The target is a metallo-beta-lactamase domain-containing protein from Pseudomonadota, possibly a single domain of it. Its site combines hydrophobic strands, a helix near the N-terminus and loops bearing both aromatic and polar side chains. All structures and binding outcomes here are computed, not measured.

Target sequence: MPTAGFFNHLLHNAGYRAEDISIVAISHCHPDHIGNLMTSGAATFPNAEVLLGKHEYECWDRGENISDMRKPTKALFDKVVVPLHDRLRLLQPGDNLVPELTAVEAFGHSAGHFCFHLESEGQRLMLLNDTVPHYVTSFAHPQWHFSMDDNPDAAAVTRQRILDLVVAEDIPVTGFHIPFPSLGFVEKKENGFEFRAATYQFNI

Starting minibinder, 79 residues: RNIRIKVAIAKADDDFFDDDDDLLDIFDKILDDDDDDAKYYMILVIDFGDGVPVVLPFQFVKKYLSPPDDDFLSNFKPP

Structure prediction before any mutation:
Amino acid sequence: MPTAGFFNHLLHNAGYRAEDISIVAISHCHPDHIGNLMTSGAATFPNAEVLLGKHEYECWDRGENISDMRKPTKALFDKVVVPLHDRLRLLQPGDNLVPELTAVEAFGHSAGHFCFHLESEGQRLMLLNDTVPHYVTSFAHPQWHFSMDDNPDAAAVTRQRILDLVVAEDIPVTGFHIPFPSLGFVEKKENGFEFRAATYQFNI
Amino acid sequence: RNIRIKVAIAKADDDFFDDDDDLLDIFDKILDDDDDDAKYYMILVIDFGDGVPVVLPFQFVKKYLSPPDDDFLSNFKPP
């Protein structure tokens, strides 16, 4: 397990210190997104509020209908999210994390999964997060189910809705699973979509 | 004001990438790692200049970034 020193060094490479971070945003409570919230029994970002969806938090906290595959995820949630309860800020769809950044309803991959929409001075970016689990397959076949989606039917509906939106409004996208990590545009094709990479850095 | 998305990535054994590396070069180096089970940690920072930055932490295992093969594609099914 990494130490607090490791994460502080990682943040330093981005120009920050862990103790100076006041906002941490979590699109959903799967291990790849929550696994770093605690380090050696202490908050990795000791002075930060942790922002996540109200529906996401409540579903994992209640623990109803947890699949066998996700029981370790529930255990991790209890270990690293629940202890931070005094500093959680629970978001509804449409809420702003900061004025420029909005939580977008994108349920399905997990119960309360969010995309994040960034807008400033007429420039927009959609952070797809786990709406698109694979940069080729999920664009070409947005209706296909992914085995790691907690609700594959809802995830496929959401994926198609979000991809239709970003195409219609010419919103560039990035995400953790798009030729990692890349920024680009989505083009509608006869039977699906295609990601067209543009540039990695996004300046507004 | 420039809003920038900054990314810092490191392998769990304190193997940090150079500040000067662009992210495509970092991505290529990750894909060249021989250890398919290598674990990486990423911090994505939305930097608003004078505003409050928003940090999104992430972690992943190298093999899940590889181009798809038949075993990986078995995780996807037509409805």
């Amino acid at each position: 397990m990494p130490t607090a020193g490791f994460f502080n060094h990682l943040l330093h490479n981005a120009g920050y210190r862990a103790e100076d971070i006041s906002i941490v945003a979590i699109s959903h409570c799967h291990p790849d997104h929550i696994g770093n919230l605690m380090t050696s029994g202490a908050a990795t970002f000791p002075n930060a509020e942790v922002l996540l969806g109200k529906h996401e938090y409540e579903c994992w906290d209640r623990g109803e209908n947890i699949s066998d595959m996700r029981k370790p995820t529930k255990a991790l949630f209890d270990k690293v999210v629940v202890p931070l309860h005094d500093r959680l800020r629970l978001l509804q769809p449409g809420d702003n994390l900061v004025p420029e950044l909005t939580a977008v309803e994108a349920f399905g991959h997990s119960a309360g999964h969010f995309c994040f929409h960034l807008e400033s001075e007429g420039q927009r970016l959609m952070l797809l997060n786990d709406t698109v689990p694979h940069y080729v397959t999920s664009f070409a076949h947005p209706q296909w189910h992914f085995s790691m989606d907690d609700n594959p039917d809802a995830a496929a509906v959401t994926r198609q809705r979000i991809l239709d939106l970003v195409v219609a409004e010419d919103i560039p996208v990035t995400g953790f699973h798009i030729p990692f990590p890349s920024l680009g545009f989505v083009e509608k094709k006869e039977n699906g979509f295609e990601f067209r990479a543009a540039t990695y850095q996004f300046n507004i | 004001r420039n809003i920038r998305i900054k990314v810092a990535i490191a392998k769990a054994d304190d193997d940090f990438f150079d500040d000067d590396d662009d992210l495509l070069d970092i991505f290529d180096k990750i894909l060249d790692d021989d250890d398919d089970d290598a674990k990486y940690y990423m911090i994505l920072v939305i930097d608003f200049g004078d505003g409050v930055p928003v940090v999104l932490p992430f972690q992943f295992v190298k093999k899940y970034l590889s181009p798809p093969d038949d075993d990986f594609l078995s995780n996807f099914k037509p409805p």

In the starting model, the binder's third strand pairs with the target backbone at I23 and A25, then runs toward target D32 and H33. Its second strand lies against target F6, L10, L118 and F176. Its first helix covers target P179 and F180, and its tail follows target Q143 to S147. Each candidate is made from the running best, initially this design.

The first candidate combines R4Q, I9K, P57S and N75Y. Binder R4 hydrogen bonds to target N203, I9 grazes target L10, P57 rests on target V24, I26 and F45, and N75 meets target F146 and S147. The candidate ranks far worse and is dropped. Binder S57 trades its hydrophobic contacts for a hydrogen bond to target N36, and the side-chain hydrogen bonds at positions 4 and 75 disappear. Uncovering the nonpolar patch beneath position 57 is a plausible cost, though no substitution is isolated.

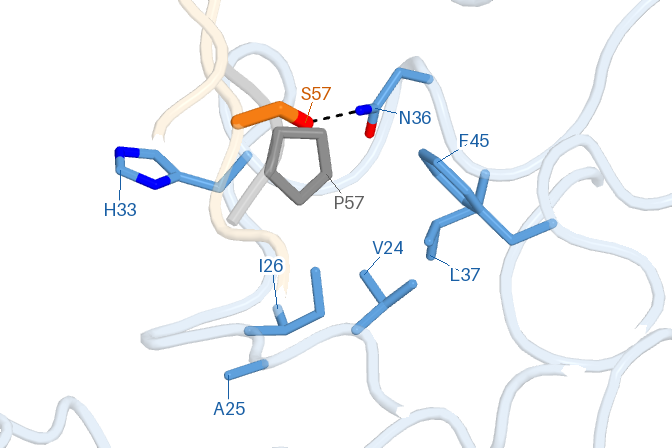
P57S is shown near target V24, I26, N36 and F45, with the old side chain gray, the new one orange and target residues blue. Each close-up shows one of several predicted models, with close polar atoms joined by dashes; the description keeps to bonds found in a majority of the models.

F48D and F76T replace two binder phenylalanines, one against target V98, E100 and L118, the other against target P133, H134, T137 and F146. The pair is predicted to be harmful. Binder D48 puts a negative charge beside target E100, and T76 retains only target F146. Repulsion and lost nonpolar contact probably both contribute.

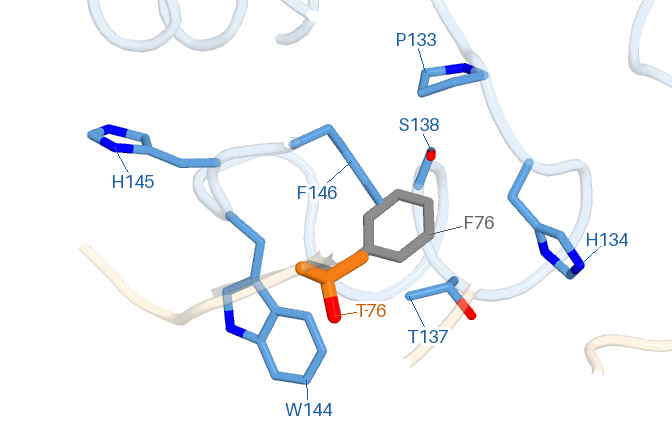
F76T is shown with target P133, H134, T137 and F146.

Next come I43V, at a strand position touching target L10 and L11, and P53Y, in a loop beside target Y16. The ranking is about the same, so neither is kept. Valine preserves both leucine contacts. Tyrosine adds target D20 and I21, and its backbone bonds to target S22 and I23, but these additions bring no evident net benefit.

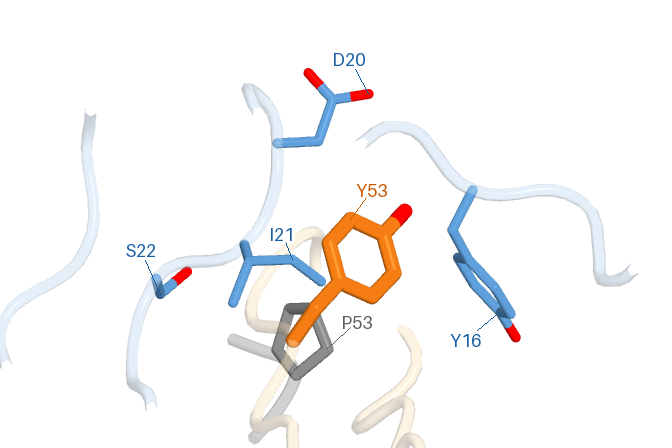
P53Y appears beside target Y16, D20, I21 and S22.

P53A changes the same proline by target Y16, while F16K replaces a binder ring lying on target F6, H9 and L10. Together they are predicted to be harmless, and the running best stands. Binder K16 has no lasting contact, while A53 makes the backbone bonds seen with tyrosine, so those bonds appear not to need a large side chain. The ring at binder position 16 may be dispensable, or its loss may be offset.

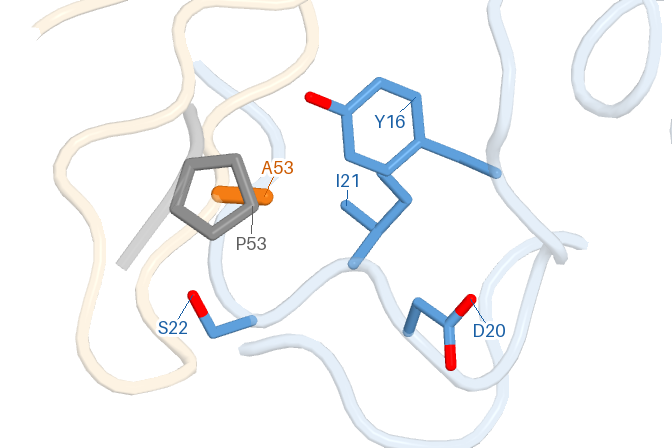
P53A is drawn with target Y16, D20, I21 and S22.

F27I alters the helix residue covering target P179 and F180, and L65Y alters a loop residue without a steady partner. This candidate ranks level with the running best and is set aside. Binder I27 only brushes the target, while Y65 reaches target P179 and bonds to the backbone of F180. One ring may be standing in for the other.

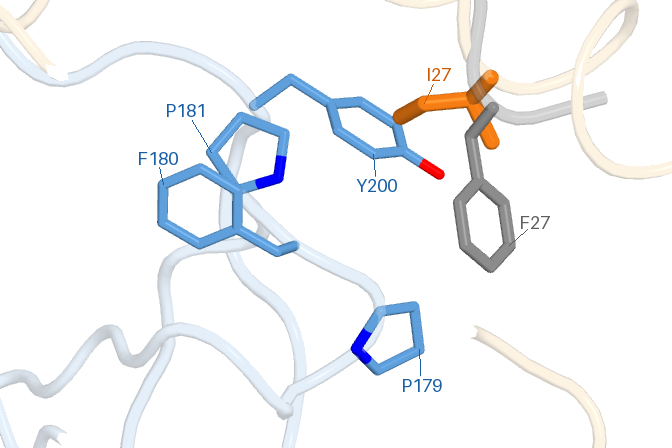
F27I is shown near target P179, F180, P181 and Y200.

In another candidate, F16Y changes the ring on target F6, H9 and L10, and P57M changes the proline on target V24, I26 and F45. By the model, it is less likely to bind. Binder Y16 loses target L10, and M57 shifts to target N36, L37 and F45. The contacts do not reveal which change is responsible.

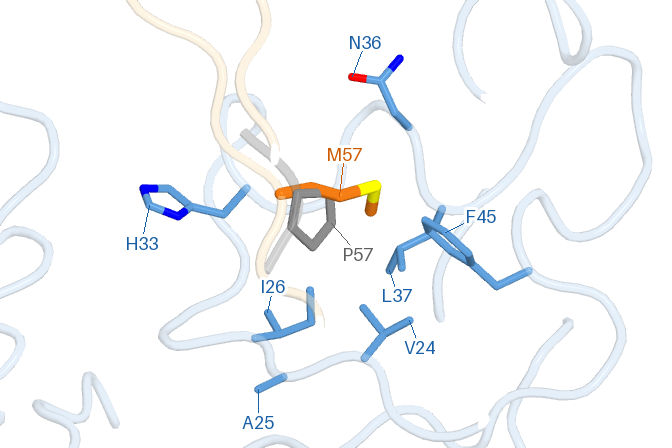
P57M is shown among target V24, I26, N36, L37 and F45.

P57M is then combined with N2L, L65Y and P79S. Binder P57 starts on the same nonpolar patch, N2 skims target I204, L65 has no stable contact, and P79 touches target Q143 and W144. The set is predicted to be harmless but is not adopted. Binder M57 now reaches target F7, N36 and F45, Y65 meets target P179, and S79 bonds to the backbone of target Q143. Methionine therefore seems tolerable at 57, depending on what accompanies it.

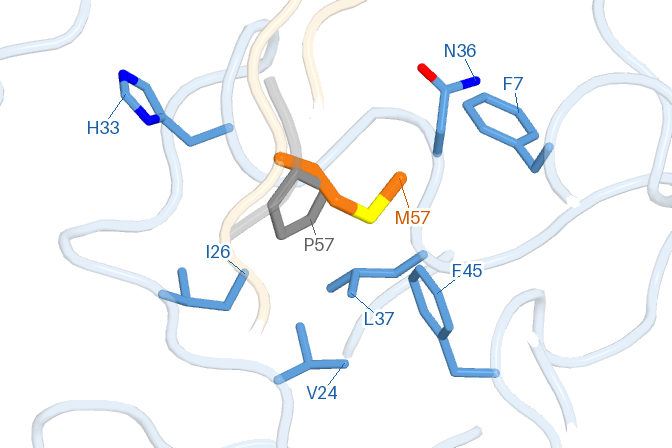
P57M appears with target F7, V24, I26, N36 and F45.

L56M and F58V are neighbors in the third strand. The leucine contacts target A25, F116 and F176, and the phenylalanine contacts target D32, H33 and F176. The ranking hardly moves, leaving the starting design in place. Binder M56 adds target L127, and V58 keeps target H33 and F176, which suggests that position 58 does not require a ring.

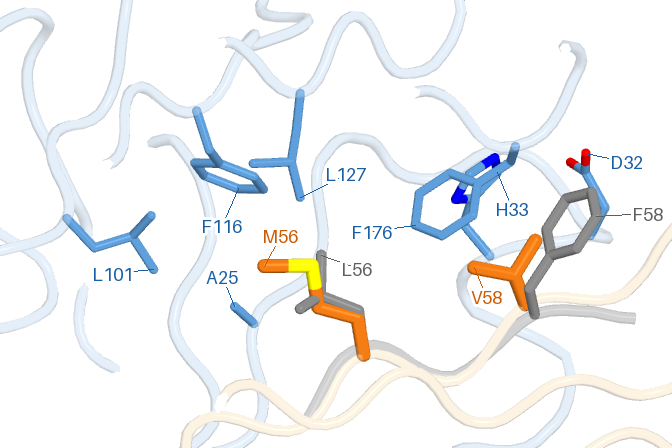
L56M and F58V are drawn with target A25, H33, F116, L127 and F176.

L44R, P57M, F58S and Q59R change the second and third strands together. Binder L44 touches target F176, P57 sits on target V24, I26 and F45, F58 meets target D32, H33 and F176, and Q59 meets target D32, G35 and N36. The candidate ranks better and becomes the running best. Binder R44 hydrogen bonds to the backbone of target G175, and S58 to target H33. Binder M57 covers target F7, N36 and F45, while R59 keeps the backbone bond to target D32. Polar partners here, with nonpolar cover retained at 57, may explain the gain, but the credit belongs to the group.

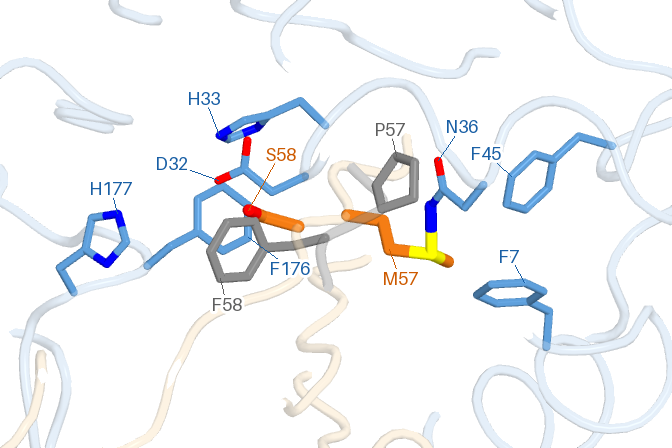
P57M and F58S are shown with target F7, H33, N36, F45 and F176.

On this new background, D47F replaces an aspartate hydrogen bonded to target Y16, and R59H replaces the arginine whose backbone pairs with target D32. They are predicted to destabilize the complex greatly. Binder F47 still touches the tyrosine but cannot bond to its hydroxyl, and H59 exchanges backbone pairing for a different hydrogen bond to target D32. Either lost bond could matter.

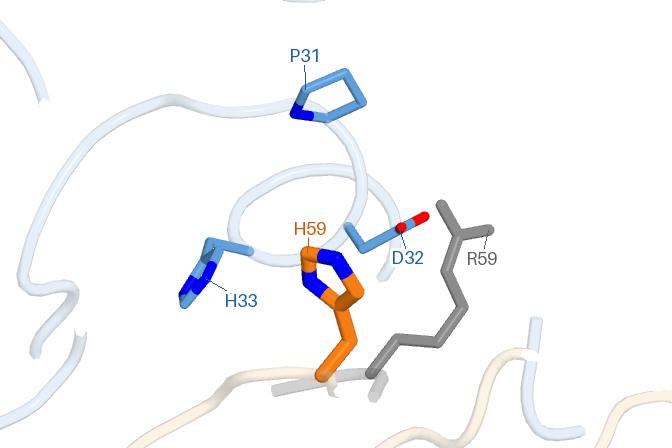
R59H is shown beside target P31, D32 and H33.

L24E and F27Y lie in the binder's first helix, where both original residues touch target F180 and the phenylalanine also touches target P179. The pair is predicted to be helpful and is carried forward. Those contacts persist, and binder Y27 adds a hydrogen bond to target S182. Keeping the ring while adding a hydroxyl is a plausible benefit, although the glutamate may also contribute.

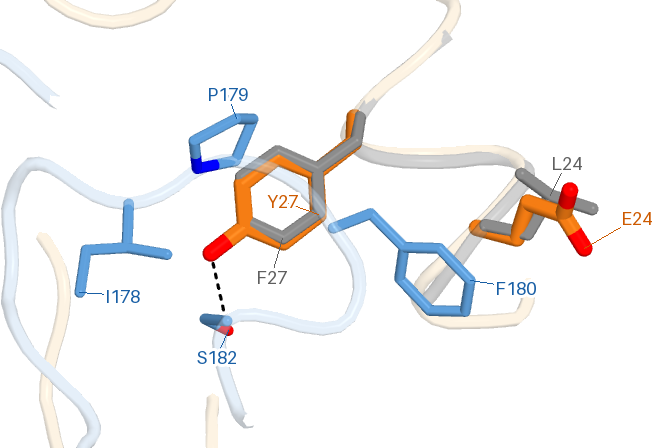
F27Y and L24E appear with target I178, P179, F180 and S182.

Y41A removes a strand ring that contacts target P2, F6 and F7, and P68I replaces a loop proline against target H134 and V136. The result ranks far worse. Binder A41 scarcely reaches the target helix, and I68 has no persistent contact. Two separate patches lose their packing, which probably accounts for the large drop.

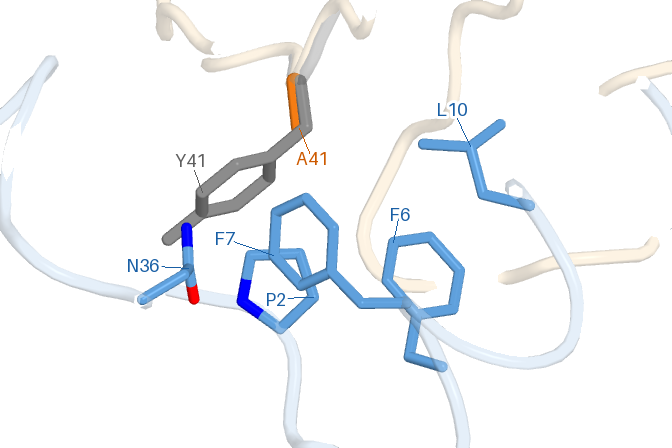
Y41A is drawn with target P2, F6, F7 and L10.

F48S changes the ring on target V98, E100 and L118, and F72A changes the ring on target H134. The model finds this candidate far less likely to bind. Binder S48 only grazes target E100, and A72 loses steady contact. Both candidates lacking binder F48 fare badly, with or without a new charge, which points to its hydrophobic bulk. Each, however, also removes another phenylalanine.

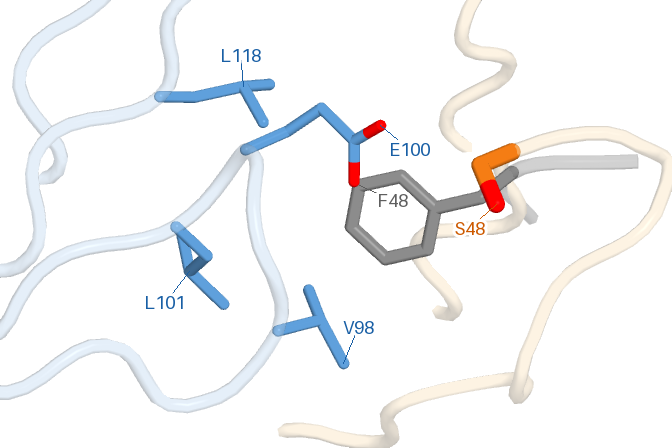
F48S is shown near target V98, E100, L101 and L118.

Y27W, R44M, S58Q and Y64F come together. In the running best, binder Y27 contacts target P179, F180 and S182, R44 bonds to target T174 and G175, S58 touches target F176, and Y64 touches target F146. The combination is predicted to be harmful. Binder Q58 gains hydrogen bonds to target D32, H33 and H177, and F64 keeps its contact, but M44 and W27 lose their predecessors' hydrogen bonds. Those losses may outweigh what glutamine offers.

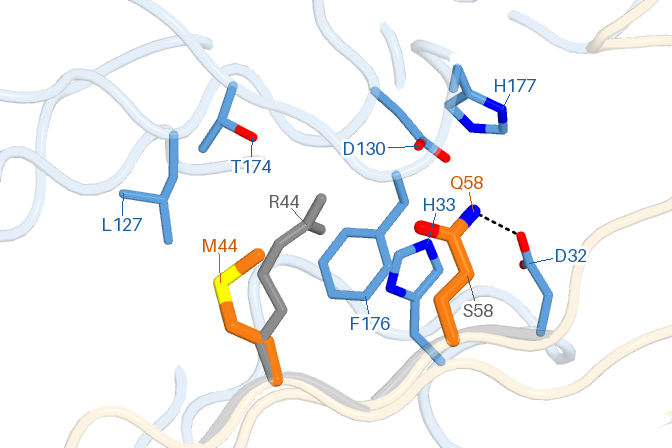
S58Q and R44M appear among target D32, H33, T174, F176 and H177.

F60K replaces a strand residue in glancing contact with target H177, and F72I replaces the ring against target H134. This candidate ranks worse. Binder K60 nevertheless forms salt bridges with target D32 and D130 and hydrogen bonds to target H33 and H177, while I72 still touches target H134. The new contacts do not explain the result. Stripping water from the lysine, or losing either ring, might be costly.

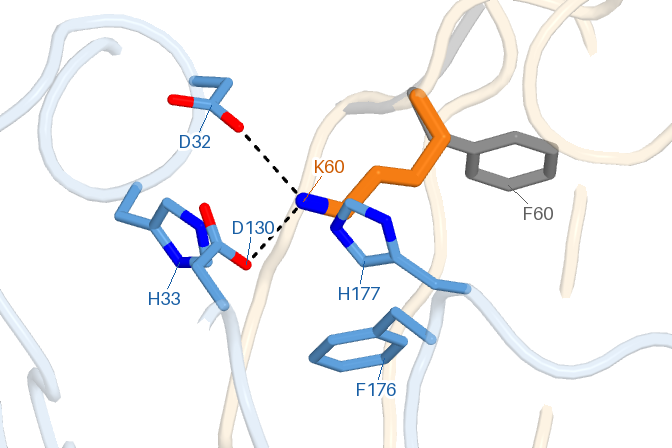
F60K is shown with target D32, H33, D130, F176 and H177.

D14G changes a loop residue that lightly touches target F6. It comes with N75L, where the asparagine lies on target F146 and hydrogen bonds to target S147. The pair is predicted to stabilize the complex and is kept. Binder L75 retains the backbone pairing with target S147 and offers target F146 a nonpolar neighbor, while glycine may let its loop relax. Target S182 now bonds to binder R44 instead of Y27, so the tyrosine's bond appears replaceable.

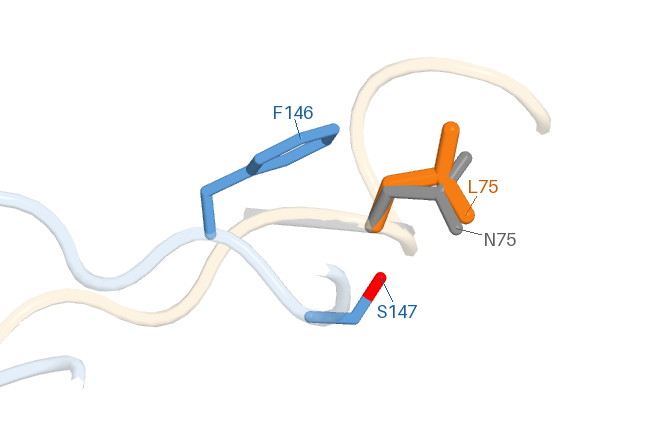
N75L is drawn beside target F146 and S147.

That candidate is the best overall. It carries D14G, L24E, F27Y, L44R, P57M, F58S, Q59R and N75L, ranks far better than the start, and has a confidently predicted interface.

Final sequence: RNIRIKVAIAKADGDFFDDDDDLEDIYDKILDDDDDDAKYYMIRVIDFGDGVPVVLMSRFVKKYLSPPDDDFLSLFKPP

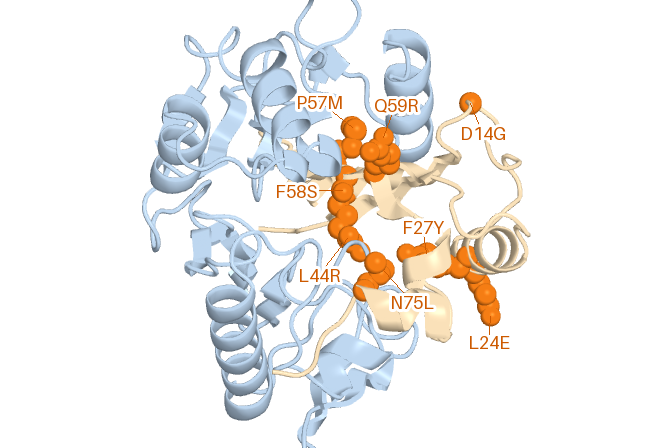
The final complex is shown with the target pale blue, the binder pale orange and side chains that differ from the start as orange spheres.

The predictions favor a binder that pairs its backbone with the target: positions 53 and 55 with target S22, I23 and A25, position 59 with target D32, and positions 75 and 77 with target S147 and H145. Around that frame, they favor keeping aromatic side chains at binder 41, 48, 72 and 76, proline at 68, and a hydrogen bond partner for target Y16 at 47. The gains come with arginine at binder 44 reaching target T174 and G175, nonpolar methionine at 57 beside a small polar residue at 58, tyrosine at 27 over target P179 and F180, and leucine at 75 against target F146. Binder positions 43, 53 and 56 appear to allow some variation. Because every substitution comes in a group, these individual preferences remain inferences.

The predictions disfavor shrinking the aromatic anchors, placing an acid next to target E100, and putting a small polar residue over target F45. They also give no reason to pursue polar contacts for their own sake, since the candidates with glutamine at binder 58 or lysine at 60 bond extensively around target D32, H33 and H177 and still rank worse.